# Substitutions in a nanobody designed against a molybdate-binding protein

The target is the molybdate ABC transporter substrate-binding protein from Chitinophagaceae: MKKLSILIAILFSCYTSFSQEKITVAVAANMQYTIQTLIKEFNKQDKTQVQVVIGASGNLTQEILNGAPFDIFVSADTKFPEKLHEQNKTIGIPKTYAQGILVLWTAKPNIKLPKSVQELKNPNYKKIAIANTETAPYGSAAKYVLEKAKVWNEIQGKLVTGESITQTSQFIATQNVEIGFTAKSIVVATPAENKGKWLAIKAADYPPINQAAALLKNNTEAQKFYNFLYSNTAKSIYKQFGYLVP

The starting nanobody, numbered sequentially rather than by an antibody scheme: QVQLVESGGGSVQAGGSLRLSCAASGRTFSTYSLAWFRQAPGKERENVAVITSRRGTTYYAESVKGRFTISRDNAKNTVYLQMNSLKPEDTAVYYCAAFYSTRIGRTTYIYRIYWGQGTQVTVSS

A model of the two together, with the target as the first chain:
């Protein structure tokens, strides 16, 4: 009975997106660990059950446009929430909640961090992970860095593209690539014994990754969690995970 | 990497039956939970039925319970929706979905949702 009750609760969570006690939040992959801490803190004061869908911001945007029943969208940029607003899919105007930091990360002990991204041409970097440059804002930022450094074309044969920061970070963490671009929030969430080596890309080398959220449904439970994303408690959590907070 | 293709939609009079099929490509079909969703004009997409990966446990929306049956054939990489006693309010585009999820505390995290292109079901009075 205990195992059957747990299974029913999981399936019922998928069904009850319209329940006053449940919401579904679409979350950009760089936030995958940060959102766990946000929900934990939120649930100390609010019993609302939260279901999370993790993906690249562009893919989640397309799902919303195609009628997916999400209550809140937590994007890795401002452009995708603005697109939804322009299509009359949002309640109010999307607002920035944090600024992300692009990093290079290696989990291989014998791989040295490059002194500049131009060094990614060197043969010791055989495979380089990057998130999809069209659907993942961190992938777009990485492409911008590589184009500005004039190495994008030269390293095309080395690129291993993840569908989002989730898969991209898995390629790095499992040592499937020598090095890759990911979010600082992923590295900060990684246990010290597995953290490897990383460096932040200079802020001047790419457009700021301003991350915005959008409210998609006008119900009490969604409104409360949406407001929490901009609370002082949430701001402290963003800082803990290596985001910048204006 | 999963591609899903629905078939079996069409027009039927109220009280009739239809069977939808969803063929999946990919080697790991048996590891995904599968679902049918529907979207009527002007409405949001809603879950209709779910079948789990391991035990094959089924779950149904209240509006279709007793009338619809979800099943899967892992050898054919196919999920089915048998729809009986159809009503005009069952008119919608029906979507197949495959997903992987985990649970941490009270929260379900869905990391992958693959959607089919949809098949139209029209029930006339």
């Amino acid at each position: 009975m205990k195992k059957l009750s747990i299974l029913i609760a999981i399936l019922f969570s998928c069904y009850t997106s319209f329940s006053q006690e449940k919401i579904t939040v679409a979350v950009a992959a760089n936030m995958q660990y940060t959102i766990q801490t946000l929900i934990k803190e939120f649930n100390k004061q609010d019993k609302t059950q939260v279901q999370v869908v993790i993906g690249a911001s562009g893919n989640l945007t397309q799902e919303i446009l195609n009628g997916a029943p999400f209550d809140i969208f937590v994007s890795a940029d401002t452009k995708f929430p603005e697109k939804l607003h322009e299509q009359n899919k949002t309640i109010g105007i999307p607002k920035t909640y944090a600024q992300g930091i692009l990093v290079l990360w290696t989990a291989k002990p014998n791989i040295k961090l490059p002194k500049s991204v131009q060094e990614l041409k060197n043969p010791n970097y055989k495979k380089i992970a990057i998130a999809n440059t069209e659907t993942a804002p961190y992938g777009s930022a990485a492409k911008y860095v590589l184009e500005k450094a004039k190495v994008w074309n030269e390293i095309q044969g080395k690129l291993v593209t993840g569908e989002s920061i989730t898969q991209t970070s898995q390629f790095i963490a499992t040592q499937n690539v020598e090095i890759g671009f990911t979010a600082k929030s992923i590295v900060v969430a990684t246990p010290a014994e597995n953290k490897g080596k990383w460096l932040a890309i200079k802020a001047a080398d790419y457009p700021p990754i301003n991350q915005a959220a959008a409210l998609l449904k006008n119900n009490t439970e969604a409104q409360k969690f949406y407001n929490f994303l901009y609370s002082n408690t949430a701001k402290s959590i963003y800082k803990q995970f290596g985001y910048l907070v204006p | 990497q999963v591609q899903l293709v629905e078939s079996g939609g069409g027009s039927v009079q109220a009280g009739g039956s239809l069977r939808l099929s969803c063929a999946a490509s990919g080697r790991t079909f048996s590891t995904y939970s599968l679902a049918w969703f529907r979207q009527a004009p002007g409405k949001e997409r809603e879950n209709v039925a779910v079948i789990t990966s391991r035990r094959g446990t089924t779950y149904y929306a209240e509006s279709v319970k007793g009338r619809f049956t979800i099943s899967r054939d892992n050898a054919k990489n196919t999920v089915y929706l048998q729809m009986n006693s159809l009503k005009p309010e069952d008119t919608a585009v029906y979507y197949c979905a495959a997903f992987y999820s985990t649970r941490i505390g009270r929260t379900t995290y869905i990391y992958r949702i693959y959607w089919g292109q949809g098949t139209q079901v029209t029930v006339s009075s």

All structures here are models, so read every effect on binding as a prediction, not a measurement.

1. Changing the nanobody's CDR3 isoleucine 113 to arginine is predicted to be advantageous. Isoleucine rests against target Val53. Arginine keeps that contact and adds a salt bridge to target Glu63, probably because it combines a long hydrocarbon stem with a charged tip. The nanobody also shifts, gaining framework contacts with target Asn66 and Pro69. This candidate becomes the template for further changes.

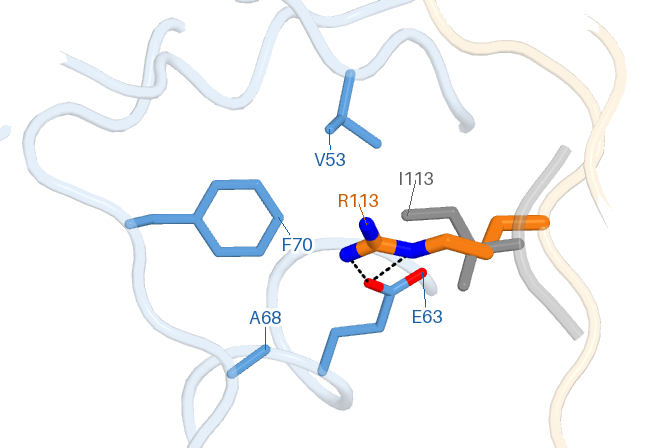
Isoleucine 113 (old side chain, gray) to arginine (new, orange), with target Val53, Glu63, Ala68 and Phe70 in blue. The close-ups each come from a single predicted structure, whose polar contacts are dashed; the text follows the consensus of the predictions, so the two can differ.

2. Tyrosine 111 to aspartate and arginine 113 to isoleucine, both in CDR3, are strongly disfavored by the calculation. Aspartate only grazes target Ile54, where the tyrosine ring packs, and isoleucine gives up the Glu63 salt bridge. The pose moves too, and this pair alone cannot show which loss matters more.

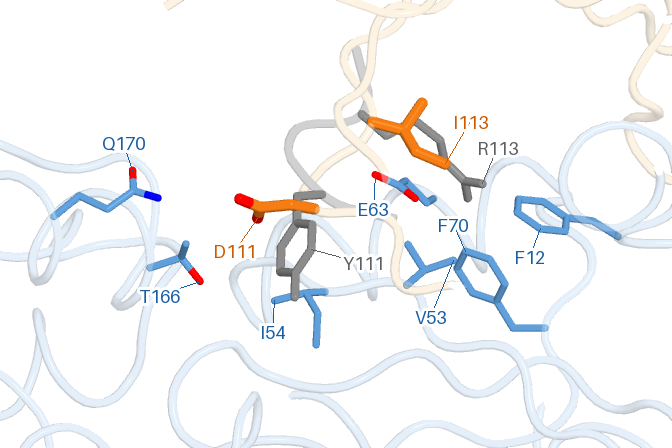
Tyrosine 111 to aspartate and arginine 113 to isoleucine, with target residues including Val53, Ile54 and Glu63.

3. Threonine 107 to glutamate with tyrosine 109 to glutamine is predicted to be severely damaging. In the template's CDR3, Thr107 hydrogen-bonds to the backbone of target Val50, while Tyr109 lies against target Gln36, Ile39 and Val52. Polar replacements may suit this largely hydrophobic patch poorly, but the candidate has no reliable pose to check.

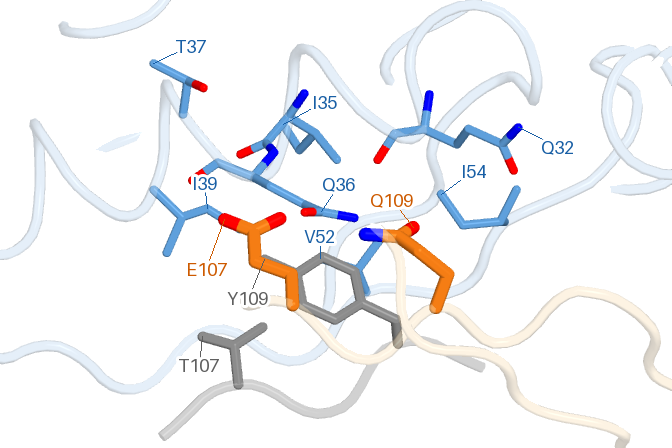
Threonine 107 to glutamate and tyrosine 109 to glutamine, overlaid on the template's pose near target Gln36, Ile39 and Val52.

4. In CDR2, threonine 57 to isoleucine is predicted to be tolerated, with no clear change. Neither side chain touches the target consistently, so the extra hydrophobic surface apparently has nothing to work with. The template keeps threonine.

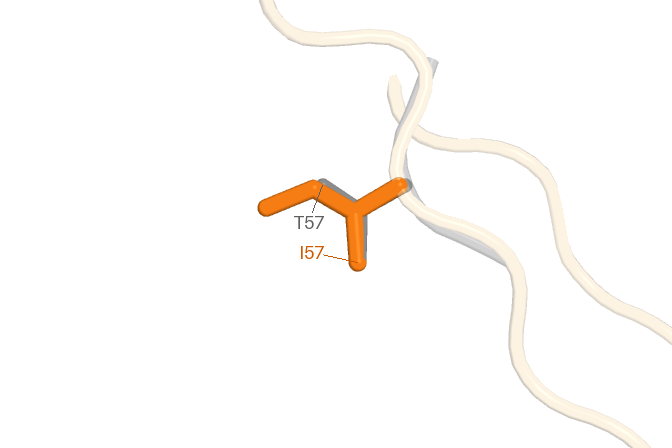
Threonine 57 to isoleucine, with no target residue close enough to draw.

5. The calculation heavily disfavors threonine 108 to glycine combined with isoleucine 110 to valine. Both original CDR3 residues form backbone hydrogen bonds with a target strand, at Val52 and, for Ile110, also Ile54. The Ile110 side chain sits on target Gln51 and Val53. Glycine could loosen the pairing and valine could thin the packing, but no dependable pose emerges to confirm either.

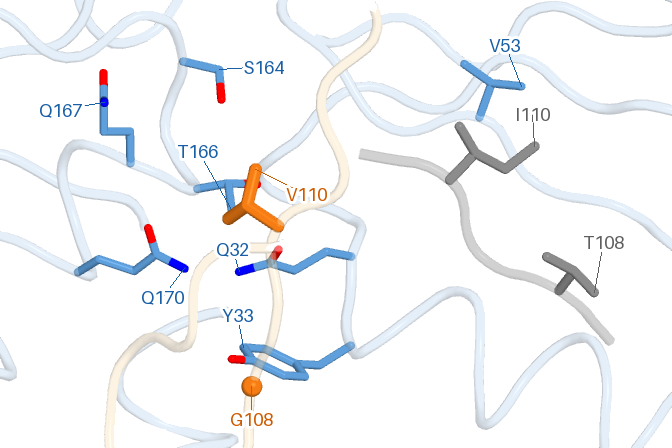
Threonine 108 to glycine and isoleucine 110 to valine, overlaid on the template's pose with target residues including Val53 and Thr166.

6. On its own, tyrosine 111 to aspartate is predicted to be tolerated, about level with the template, which stays. Packing on target Ile54 fades to a light touch, and the nanobody's Tyr109 leaves target Ile39 as the pose shifts. The ring therefore seems dispensable, suggesting that candidate 2 suffers from losing Arg113, alone or in combination.

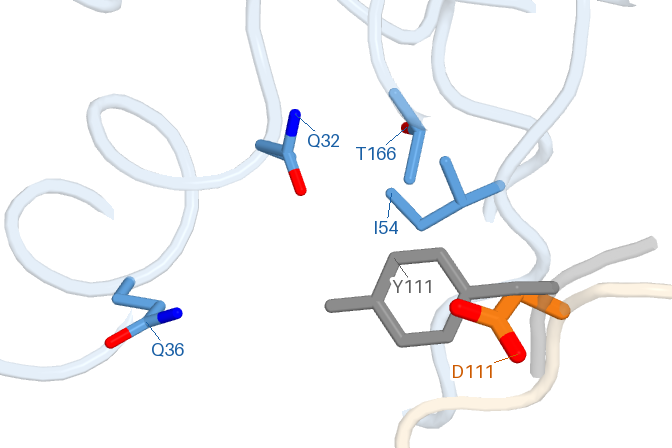
Tyrosine 111 to aspartate, beside target Gln32, Gln36, Ile54 and Thr166.

7. Arginine 113 to lysine is predicted to be very damaging. Lysine retains the Glu63 salt bridge but no longer packs on Val53. The nanobody moves, and its framework loses contacts with target Asn66, Pro69 and Lys217. Positive charge alone seems insufficient here.

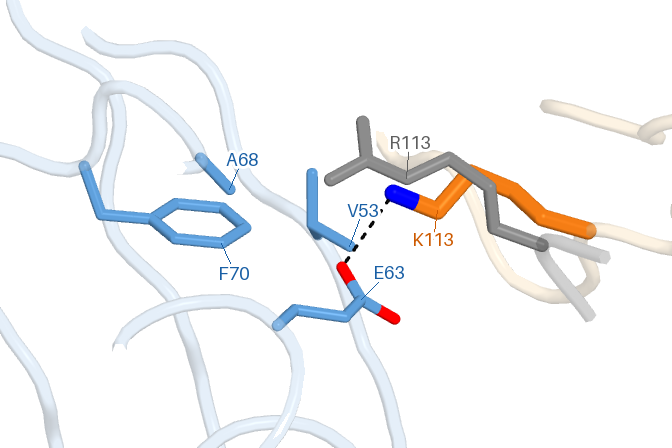
Arginine 113 to lysine, near target Val53, Glu63, Ala68 and Phe70.

8. Threonine 107 to tyrosine is disfavored by the calculation. The ring reaches Ile39 and Asn43 on a target helix, hydrogen-bonding to the latter, but the bond to the Val50 backbone disappears. Nearby, nanobody Ile104 and Arg106 lose contacts with target Gln36 and Lys47. The new interactions apparently fail to make up for disturbing this stretch of CDR3.

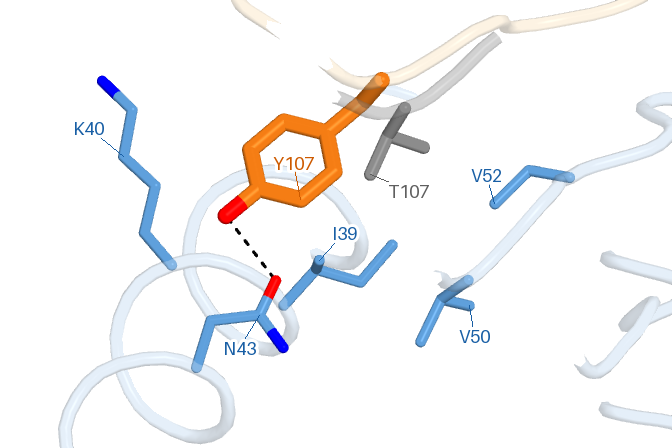
Threonine 107 to tyrosine, among target residues including Ile39, Asn43 and Val50.

9. Tyrosine 111 to phenylalanine is predicted to be tolerated, with neither gain nor loss. The ring still covers target Ile54 and now meets Thr166 as well. The hydroxyl appears unnecessary, consistent with a permissive position, and the template retains tyrosine.

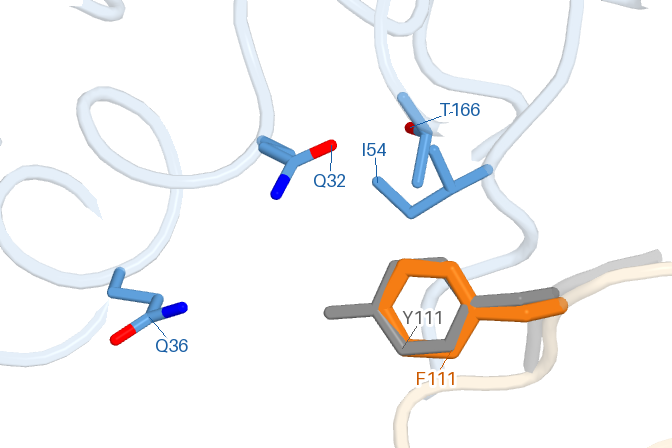
Tyrosine 111 to phenylalanine, beside target Gln32, Gln36, Ile54 and Thr166.

10. The calculation strongly disfavors arginine 113 to methionine. Methionine is long but uncharged, so it cannot form the salt bridge, and it only brushes Val53 and Glu63. Framework Glu44 also slips off target Pro69. Taken with isoleucine and lysine, this suggests that the position needs packing and charge together.

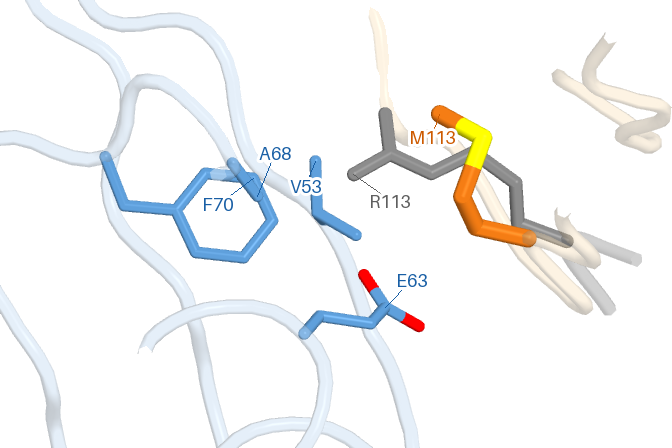
Arginine 113 to methionine, near target Val53, Glu63, Ala68 and Phe70.

11. Threonine 107 to arginine plus isoleucine 110 to tyrosine is predicted to be highly damaging. Both put larger side chains where compact, branched ones meet the target strand from Val50 to Ile54. Crowding is plausible, though the model finds no convincing placement and neither substitution can be blamed separately.

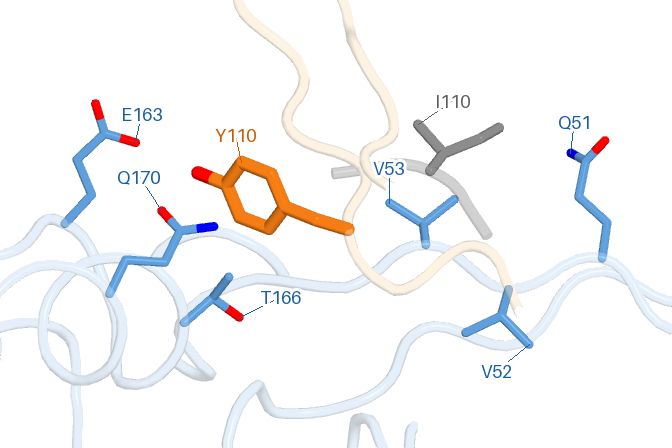
Isoleucine 110 to tyrosine, overlaid on the template's pose near target Gln51, Val52 and Val53.

12. Phenylalanine 99 to tyrosine and threonine 108 to isoleucine, both in CDR3, are strongly favored by the calculation. Position 99 has no lasting target contact either way, and position 108 keeps its backbone pairing with Val52. The additions lie elsewhere: framework Arg45 hydrogen-bonds to the backbone of target Asn66 and packs against Gly67. Isoleucine's preference for strands may steady the loop, but the contacts do not establish which substitution helps. Both enter the new template.

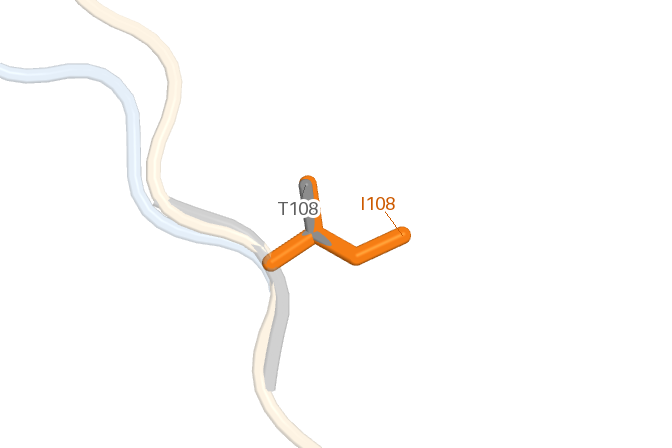
Threonine 108 to isoleucine, with no target residue close enough to draw.

13. Isoleucine 108 to tyrosine is predicted to be severely damaging. Backbone pairing with Val52 survives, but Arg45 loses its new contacts and framework Trp115 loses a hydrogen bond to target Glu63. A bulky ring here may alter how the whole nanobody sits.

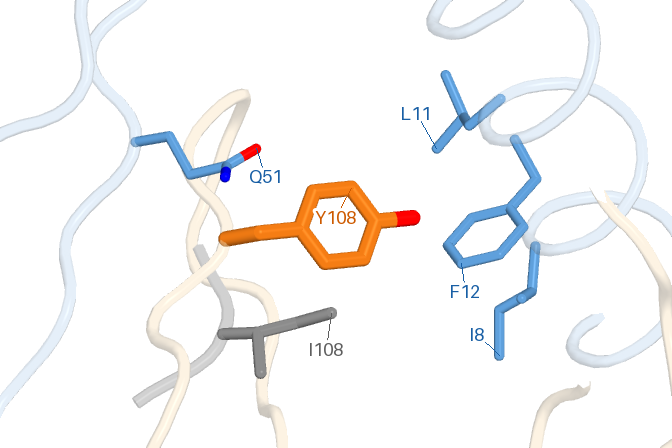
Isoleucine 108 to tyrosine, near target Ile8, Leu11, Phe12 and Gln51.

14. Leucine 34 to methionine, in CDR1, together with isoleucine 108 to threonine is disfavored by the calculation. Position 34 makes no regular contact with the target, and the Val52 pairing persists, so the contacts leave the decline unexplained. It fits a preference for isoleucine at 108, although methionine could also contribute.

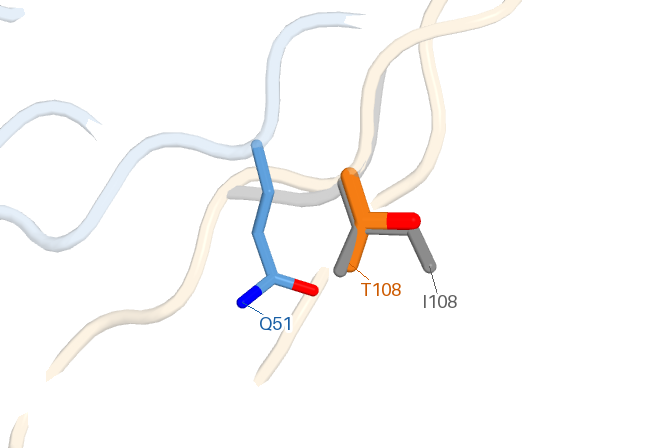
Isoleucine 108 to threonine, next to target Gln51.

15. Threonine 107 to serine is predicted to be damaging. Serine preserves the hydrogen bond to the Val50 backbone, yet the pose shifts and Arg45 loses its Asn66 bond and Gly67 packing. Threonine's methyl group may help hold the loop in register. With tyrosine also disfavored, the position seems to suit a small, branched side chain.

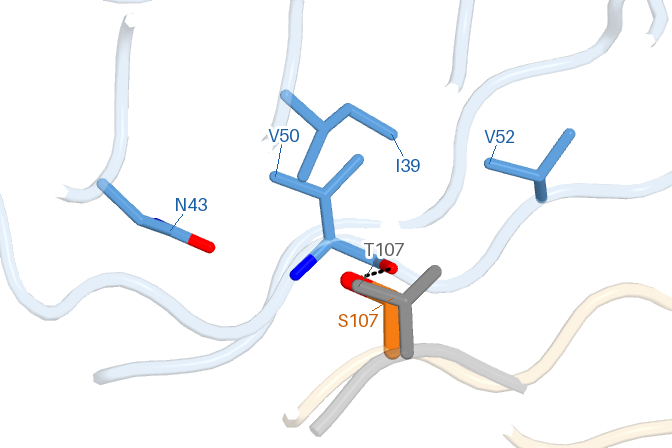
Threonine 107 to serine, near target Ile39, Asn43, Val50 and Val52.

16. Tyrosine 111 to arginine with arginine 113 to phenylalanine is heavily disfavored by the calculation. The pair removes the ring that rests on Ile54 and the charge that meets Glu63, and no trustworthy pose results. Earlier candidates make position 113 the likelier cause, though arginine at 111 is never tested alone.

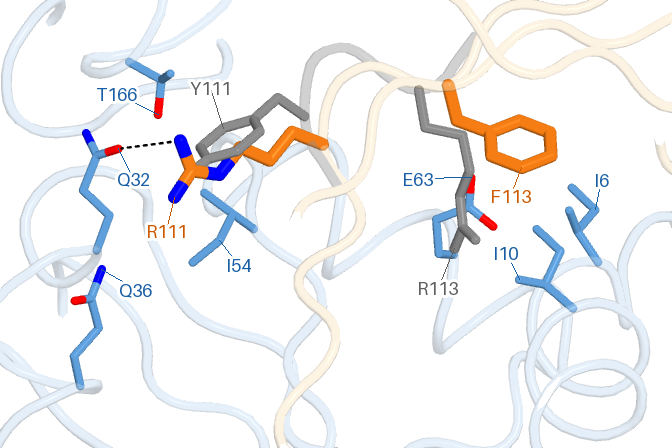
Tyrosine 111 to arginine and arginine 113 to phenylalanine, with target residues including Ile54, Glu63 and Thr166.

The best design is candidate 12, which carries Tyr99, Ile108 and Arg113. It has a confidently modeled interface and is strongly favored over the starting nanobody: QVQLVESGGGSVQAGGSLRLSCAASGRTFSTYSLAWFRQAPGKERENVAVITSRRGTTYYAESVKGRFTISRDNAKNTVYLQMNSLKPEDTAVYYCAAYYSTRIGRTIYIYRRYWGQGTQVTVSS

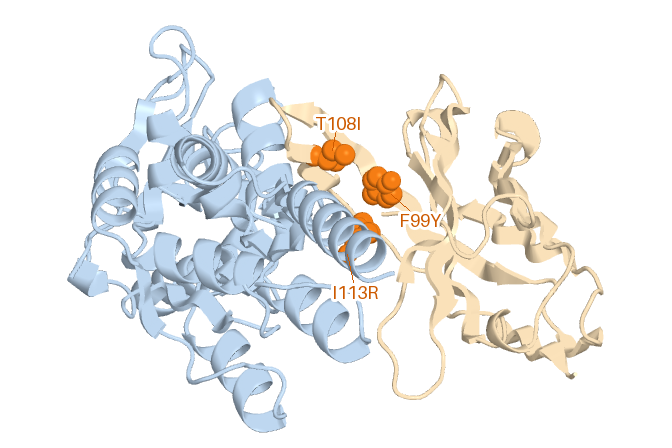
The final complex, with the target pale blue, the nanobody pale orange and the changed side chains as orange spheres.

The predictions favor a binder whose CDR3 runs along target residues Gln49 to Ile54, pairing backbone to backbone. In that stretch they favor threonine at 107 for the Val50 backbone and isoleucine at 108. The best design also keeps Tyr109 against Gln36 and Val52, and Ile110 against Gln51 and Val53, though these are only varied in pairs. Position 113 prefers arginine, which both packs on Val53 and forms a salt bridge with Glu63. Framework Phe37, Gln39, Glu44, Arg45 and Trp115 extend the interface across target Glu63 to Pro69 and out to Lys217.

Positions 57 and 111 show room for variation. The calculations argue against replacing Arg113, even with lysine, against tyrosine at 107 or 108, and against trimming Thr107 to serine.